The target was a lipocalin-like domain-containing protein from Coprobacter.

Target sequence: MIKKFLLLSTIILTLLFSGCNKDNENLIRGKWQLRHIDMPNNSQISTDSVFYSFQLNIFELATLVRGNDFSAEKANGIYSIKTDSIFMTITPSFMSTALKSPYYGWHTAEKNFAIKKLDHSALILSCNDTIYTFRKF

Starting minibinder: LREQVRKLKRILRKLRRYLAGNAGDDDDDDDDDDDYYDYALVSDEWKVMAKMIIRDLEQEIAELEARLNQ

This is the structural model for those sequences.
Amino acid sequence: MIKKFLLLSTIILTLLFSGCNKDNENLIRGKWQLRHIDMPNNSQISTDSVFYSFQLNIFELATLVRGNDFSAEKANGIYSIKTDSIFMTITPSFMSTALKSPYYGWHTAEKNFAIKKLDHSALILSCNDTIYTFRKF
Amino acid sequence: LREQVRKLKRILRKLRRYLAGNAGDDDDDDDDDDDYYDYALVSDEWKVMAKMIIRDLEQEIAELEARLNQ
């Protein structure tokens, strides 16, 4: 009898936690510096010039551009975040900028990531077996 | 096609509310934070980006709806 109540309590508690999308929105908000891209062929790209920023359903991709004016190229879109995933779409006005940058890893307007890690200091995203490792900036 | 239009319209409504500065009364289950994010808390840069994105979404929705009516 007691084991059945403990099992039911565990199930009910688990169901109560299944709607925690609000925590991910609070954690993802802000600016993230891309540090590593680990590709399925065991190659790795290291970078410090690419940033993803998230706020209120709008994201921004930024790449620092080397040159005389020390500027950043930027592309914007919309995102939706769930417990284990984030869905991102670059809107048409920003497509040409996003597709030009090899450090963004974008080949189409839509990118759906699995969230491998998200806390106050780290974000790790996965797409097609490619791993994107960020630090909070 | 109809589901895609509904998703875009939902996002468009959220962005319009954020720009209007209204405390959100949106009952969309996916966005519990509308009442929490006052327009006064967003930067001018975010507002500029939001206006550009709203234009893109309006055009995309219009194109999709035109296809639905064929």

All structures and effects described here are predictions from a structural model, plausible but untested by experiment.

Step 1 changed the starting binder, the first reference, by Asp33→Gln, Trp46→Thr and Leu57→Tyr, and predicted affinity fell sharply. Trp46 had rested against target Gln55, Leu56 and Ile58 and hydrogen-bonded to the Gln55 backbone. The variant could not be placed reliably. Losing the large indole ring was a likely cause, though it was not tested alone.

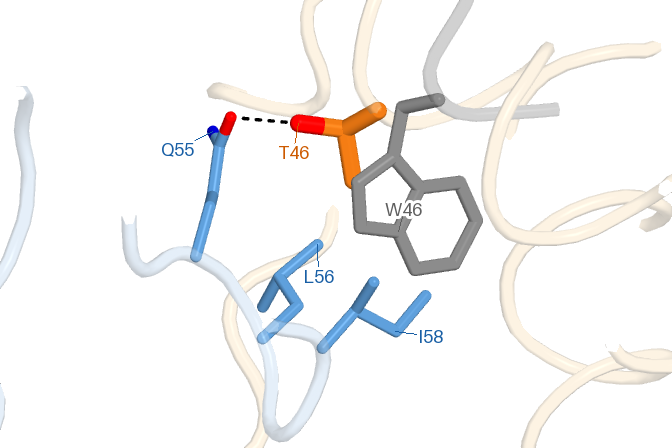
Trp46→Thr, with the old side chain in gray, the new one in orange, and target Gln55, Leu56 and Ile58 in blue. These views use one predicted model apiece and draw its polar contacts as dashes; the text goes by what most predictions agree on, which may be fewer bonds.

In step 2, Leu8→Val, Ile53→Val and Leu57→Ile were predicted to be harmless but no better, so the reference stayed. Val53 kept isoleucine's contacts with target Ile58, Asn76 and Gly77, suggesting that a smaller nonpolar branch was tolerated. The binder shifted, however, bringing Val8 against target Ile12 and Leu15, and Ile57 against target Ile11, Ile78 and Thr91.

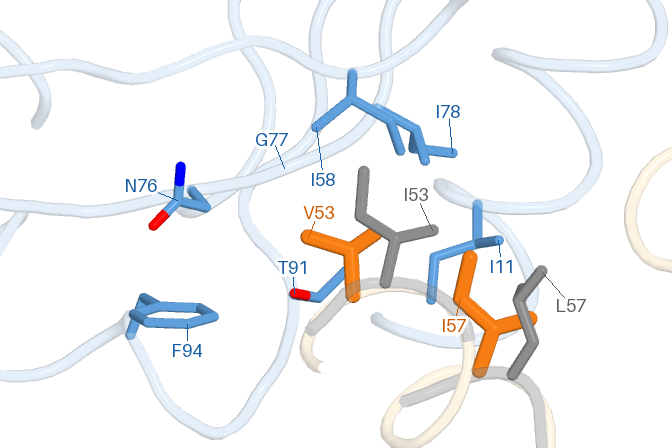
Ile53→Val and Leu57→Ile near target Ile58, Asn76 and Ile78, with the old binder overlaid on the new pose.

Step 3 paired Asp33→Glu with Trp46→Ala and was predicted to be very harmful. No dependable binding mode emerged. Glutamate preserved the charge of Asp33, which had touched target Lys22, so the missing tryptophan ring was the stronger suspect.

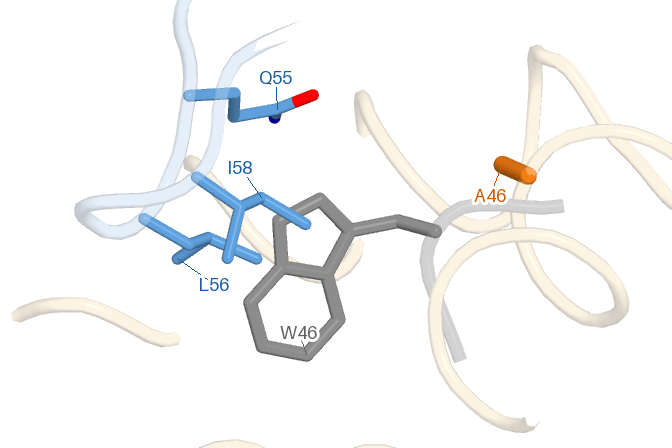
Trp46→Ala beside target Gln55, Leu56 and Ile58.

Step 4, Trp46→Ile with Ile53→Thr, was predicted to diminish binding. Ile46 only grazed the surface that tryptophan had covered, while Thr53 held target Ile58 but let go of Asn76 and Gly77. Nonpolar character alone was probably insufficient at position 46, and a hydroxyl may have suited position 53 poorly.

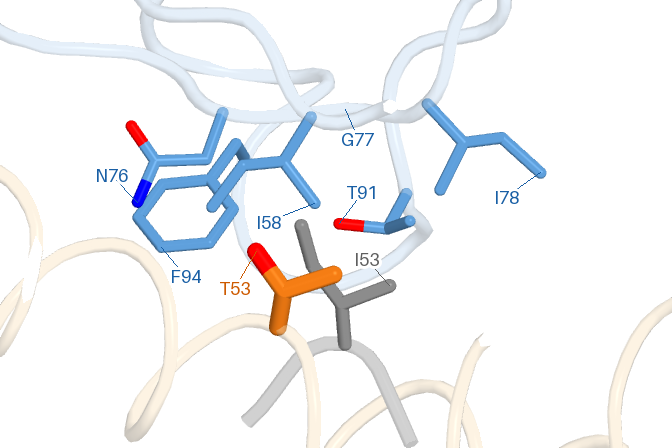
Ile53→Thr beside target Ile58, Asn76 and Gly77.

With Ile11→Tyr, Glu45→Asp and Leu57→Met in step 5, predicted affinity fell steeply and the binder's placement became uncertain. Ile11 had leaned on target Ile78, and Glu45 had formed a salt bridge with target Lys74. A bulky ring could have crowded the first contact, and a shorter acid could have missed the second.

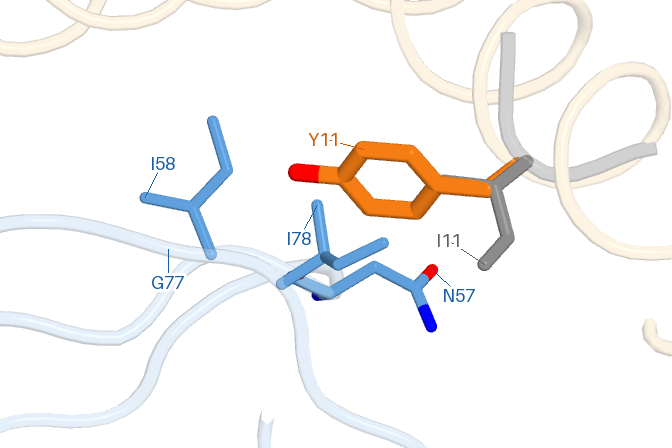
Ile11→Tyr near target Asn57, Ile58 and Ile78, with the variant overlaid on the earlier pose.

Step 6 combined Ala50→Met with Asp56→Ser and was predicted to be harmful. Met50 made fuller contact with target Ile58, but Ser56 lost the hydrogen bonds that aspartate had made to target Thr91 and Ser93. Serine was probably too short to engage that loop.

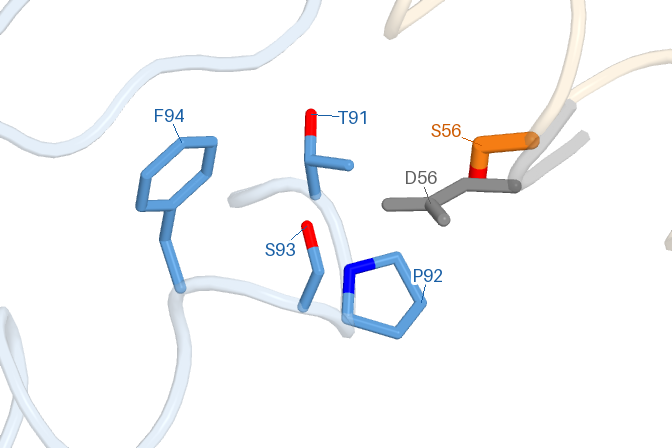
Asp56→Ser beside target Thr91, Pro92 and Ser93.

Step 7 introduced Gln4→Arg and Lys7→Glu, and predicted affinity rose, making this the reference. Neither position in the first helix had held a steady contact. Arg4 now formed a salt bridge with target Glu110, and Glu7 lay at the edge of target Ser80 and Lys82. Better charge matching plausibly explained the joint gain.

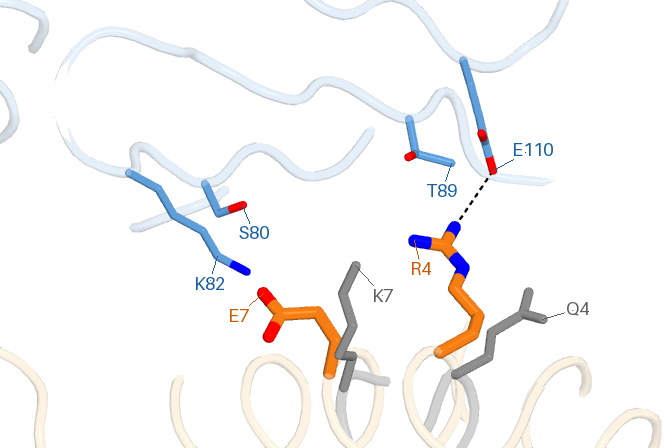
Gln4→Arg and Lys7→Glu with target Ser80, Lys82 and Glu110.

In step 8, Ile11→Val, Leu15→Lys, Glu45→Asn and Ala50→Gly were predicted to diminish binding greatly, leaving no trustworthy pose. Binder Ile11 and Leu15 had covered target Ile78 and Ile58, respectively. Lysine probably brought an unwelcome charge to this nonpolar patch, and glycine may have loosened the second helix.

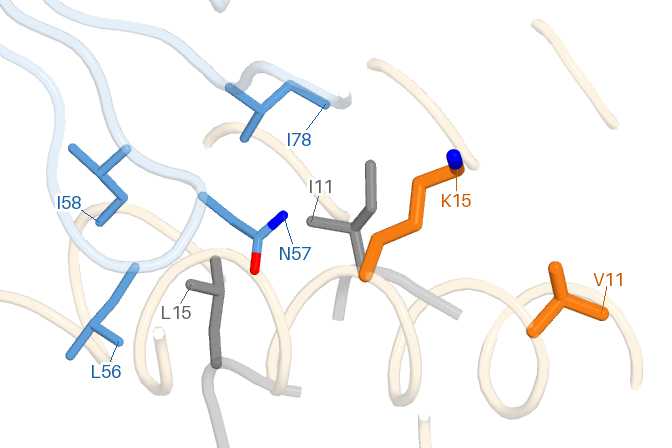
Leu15→Lys and Ile11→Val near target Ile58 and Ile78, with the variant overlaid on the earlier pose.

Step 9 made Arg4→Gln, Glu7→Lys and Asp33→Glu, and predicted affinity fell. The salt bridge to target Glu110 disappeared, while binder position 33 had no lasting contact with either acid. This reversal supported the value of the Arg4 and Glu7 pair without separating their roles.

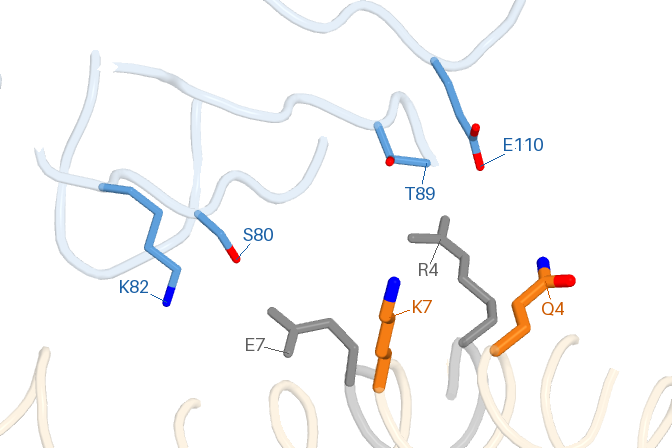
Arg4→Gln and Glu7→Lys with target Ser80, Lys82 and Glu110.

Asp38→Leu, Ile53→Pro and Glu60→Asp, in step 10, were predicted to be severely harmful. The complex could not be modelled with confidence. Leucine could not replace the salt bridge from Asp38 to target Arg29, and proline probably distorted the second helix where it met target Ile58.

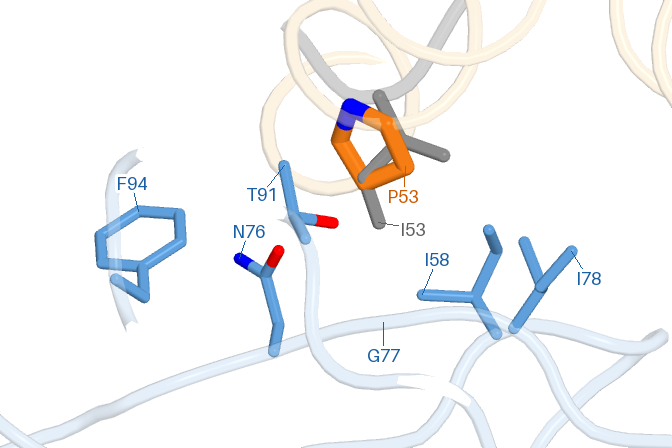
Ile53→Pro beside target Ile58, Asn76 and Gly77.

Step 11 brought Lys14→Tyr, Leu15→Val, Asp35→Pro and Ile53→Arg, and predicted affinity fell far below the reference. Lys14 had hydrogen-bonded to target Asn57, while binder Leu15 and Ile53 had both touched target Ile58. No reliable pose remained to inspect, but a long, charged arginine seemed a poor fit for the closely packed position 53.

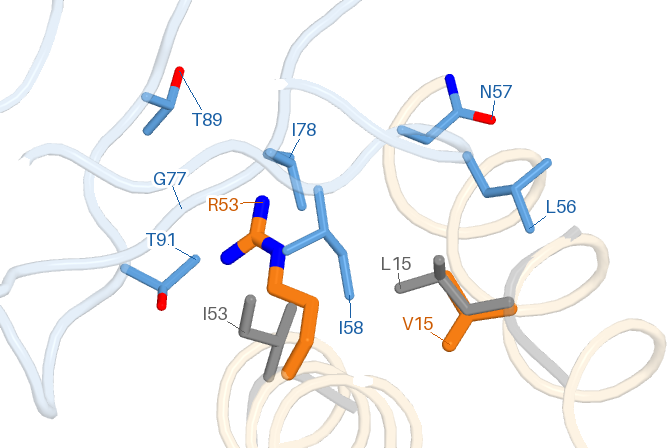
Ile53→Arg and Leu15→Val near target Ile58, Gly77 and Ile78, with the variant overlaid on the earlier pose.

Step 12, Leu41→Phe with Asp56→Gln, was predicted to be harmful. Phe41 found no steady partner. Gln56 still hydrogen-bonded to target Thr91 and Ser93, but lost the bond to the Ser93 backbone and the close fit against Pro92 and Ser93. That loop appeared to prefer aspartate's compact carboxylate.

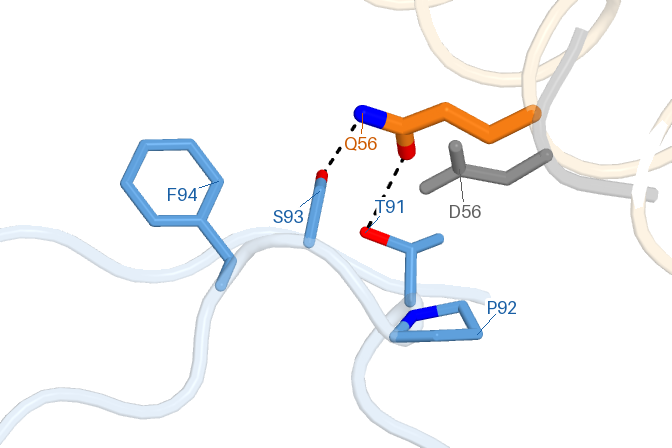
Asp56→Gln beside target Thr91, Pro92 and Ser93.

In step 13, Arg4→Val, Asp34→Val, Leu41→Phe and Leu57→Val were predicted to diminish binding markedly. The binder moved, and position 4 traded its salt bridge with target Glu110 for contact with target Thr10. Target Ile78 lost binder Ile11 and was only brushed by Val57. Both lost charge pairing and thinner packing may have contributed.

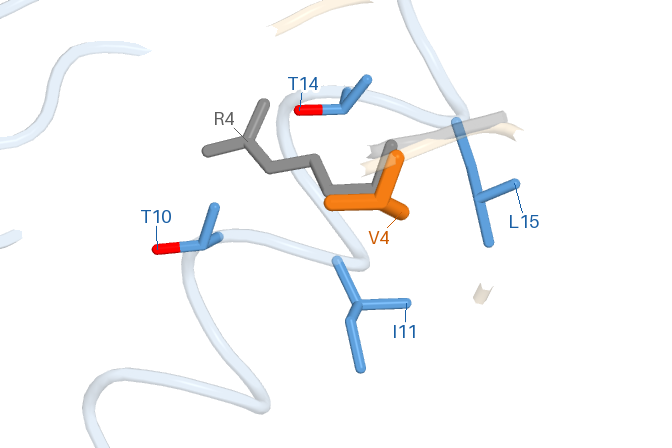
Arg4→Val near target Thr10, Ile11 and Thr14, with the old binder overlaid on the new pose.

Step 14 combined Leu41→Ser, Ser43→Pro, Met49→Lys and Gln59→Ala, was predicted to boost binding, and became the reference. Lys49 kept methionine's contact with target Asn76 and added a salt bridge to target Glu60, despite the like charge of target Lys74 nearby. Ser41 hydrogen-bonded to target Arg29, Pro43 lightly met target Gln55, and Ala59 had no steady contact. The new interactions may have outweighed the hydrogen bonds lost by binder Tyr18 and Trp46.

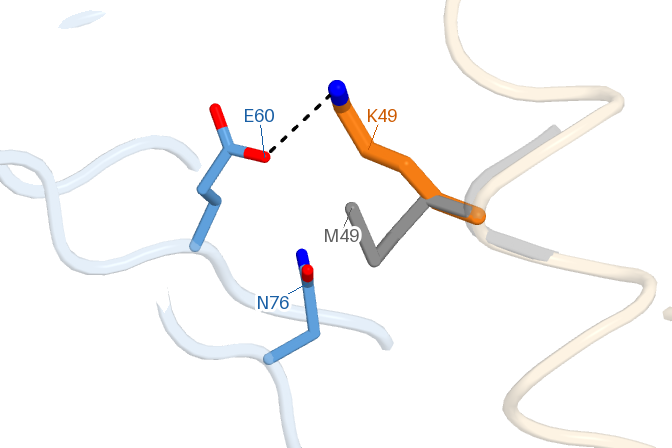
Met49→Lys with target Glu60 and Asn76, with the old binder overlaid on the new pose.

Step 15 made Pro43→Thr and Lys49→Arg, and predicted affinity fell sharply. Arg49 retained the bridge to target Glu60 and hydrogen-bonded to target Asn76, so its own contacts did not explain the drop. Thr43 lost touch with the target, and the first helix lost contacts with target Leu56 and Asn57, which perhaps mattered more.

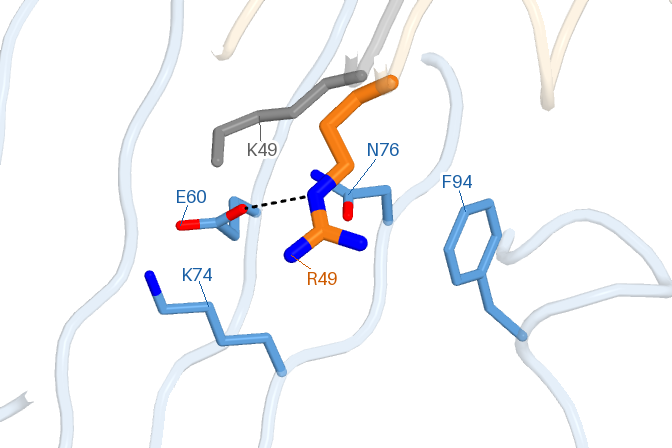
Lys49→Arg among target Glu60, Lys74 and Asn76.

Asp33→Val and Ala50→Leu, in step 16, were predicted to be highly harmful. Val33 made no stable contact. Leu50 pressed on target Ile58, which alanine had only skimmed, and the binder shifted, losing contacts with target Leu56 and Asn57. The added bulk may have prevented it from seating as before.

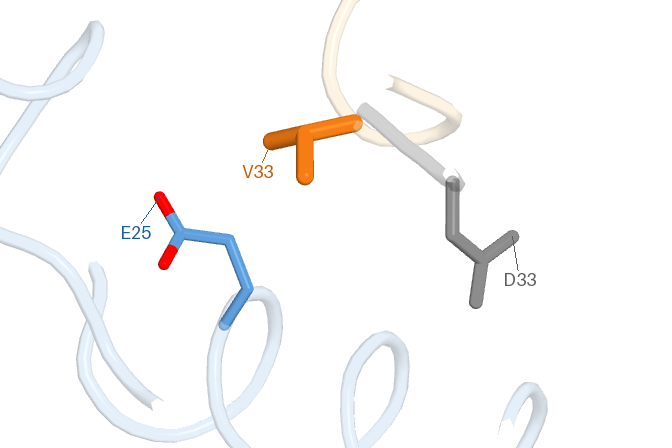
Asp33→Val near target Glu25, with the old binder overlaid on the new pose.

Step 17 tried Glu7→Asp, Tyr36→Arg and Pro43→Ala, which were predicted to diminish binding. None of the new side chains engaged the target steadily, and binder Tyr37 and Ser41 lost their hydrogen bonds to the target's Leu56 backbone and Arg29. Proline's rigidity may have been organizing this binder loop.

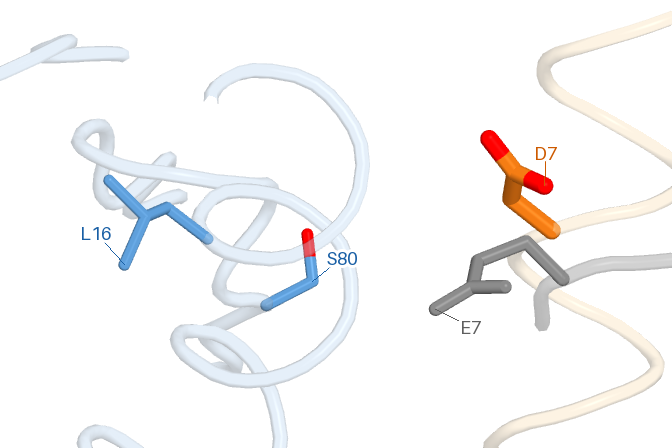
Glu7→Asp near target Leu16 and Ser80.

In step 18, Lys14→Arg, Lys47→Val and Met52→Val were predicted to be helpful and were kept. Arg14 preserved lysine's contacts with target Leu56 and Asn57 and added a salt bridge to target Glu25, plausibly because its broad guanidinium group could serve two partners. Val52 still touched target Phe94, Val47 had no steady contact, and binder Pro43 settled against target Gln55. The gain could not be assigned to one change.

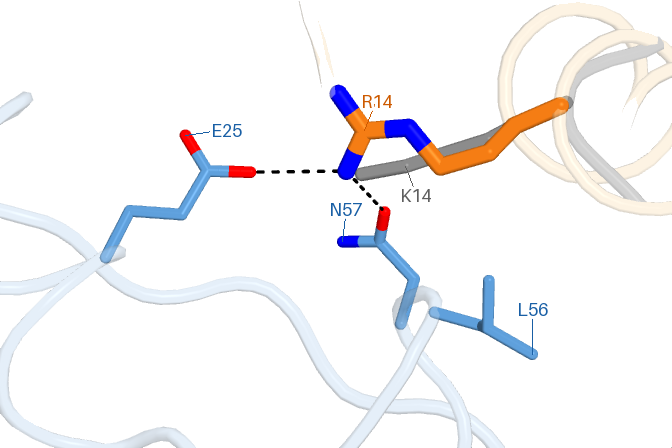
Lys14→Arg with target Glu25, Leu56 and Asn57.

The best design carried the changes from steps 7, 14 and 18, and its predicted affinity was far above that of the start.

Final minibinder: LRERVRELKRILRRLRRYLAGNAGDDDDDDDDDDDYYDYASVPDEWVVKAKVIIRDLEAEIAELEARLNQ

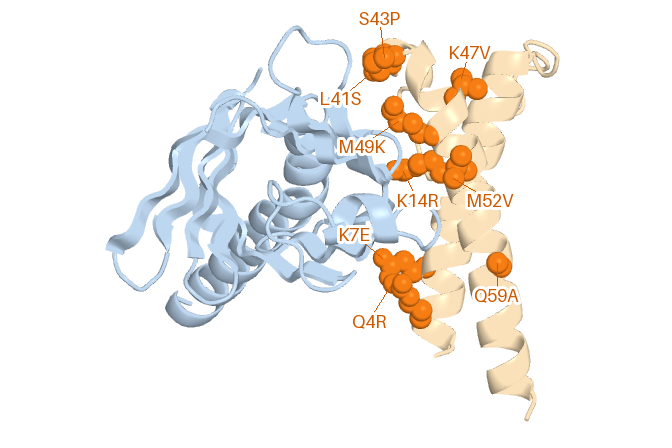
The final complex, with the target in pale blue, the binder in pale orange, and side chains that differ from the start as orange spheres.

The predictions favored a nonpolar core over target Leu56, Ile58 and Ile78, although changes always came in groups and individual roles remained inferences. On the binder, this meant a large aromatic Trp46, aliphatic side chains at 11, 15 and 57, isoleucine or valine at 53, and alanine at 50, with a nonpolar residue at 52 against target Phe94.

Around that core, they favored well-matched polar partners: binder Asp56 for the target's Thr91 to Ser93 loop, Lys49 for target Glu60, Arg14 for target Glu25 and Asn57, and a loop with Tyr37 and Ser41 facing target Arg29 and Pro43 on target Gln55. Binder Arg4 and Glu7 were favored together, though the final interface showed Glu7 bonded to target Ser80 without the earlier Arg4 bridge. The predictions disfavored designs that shrank Trp46, replaced Asp56 or Pro43, put charge at 15 or a polar residue or proline at 53, or exchanged Ala50 for glycine or something bulkier.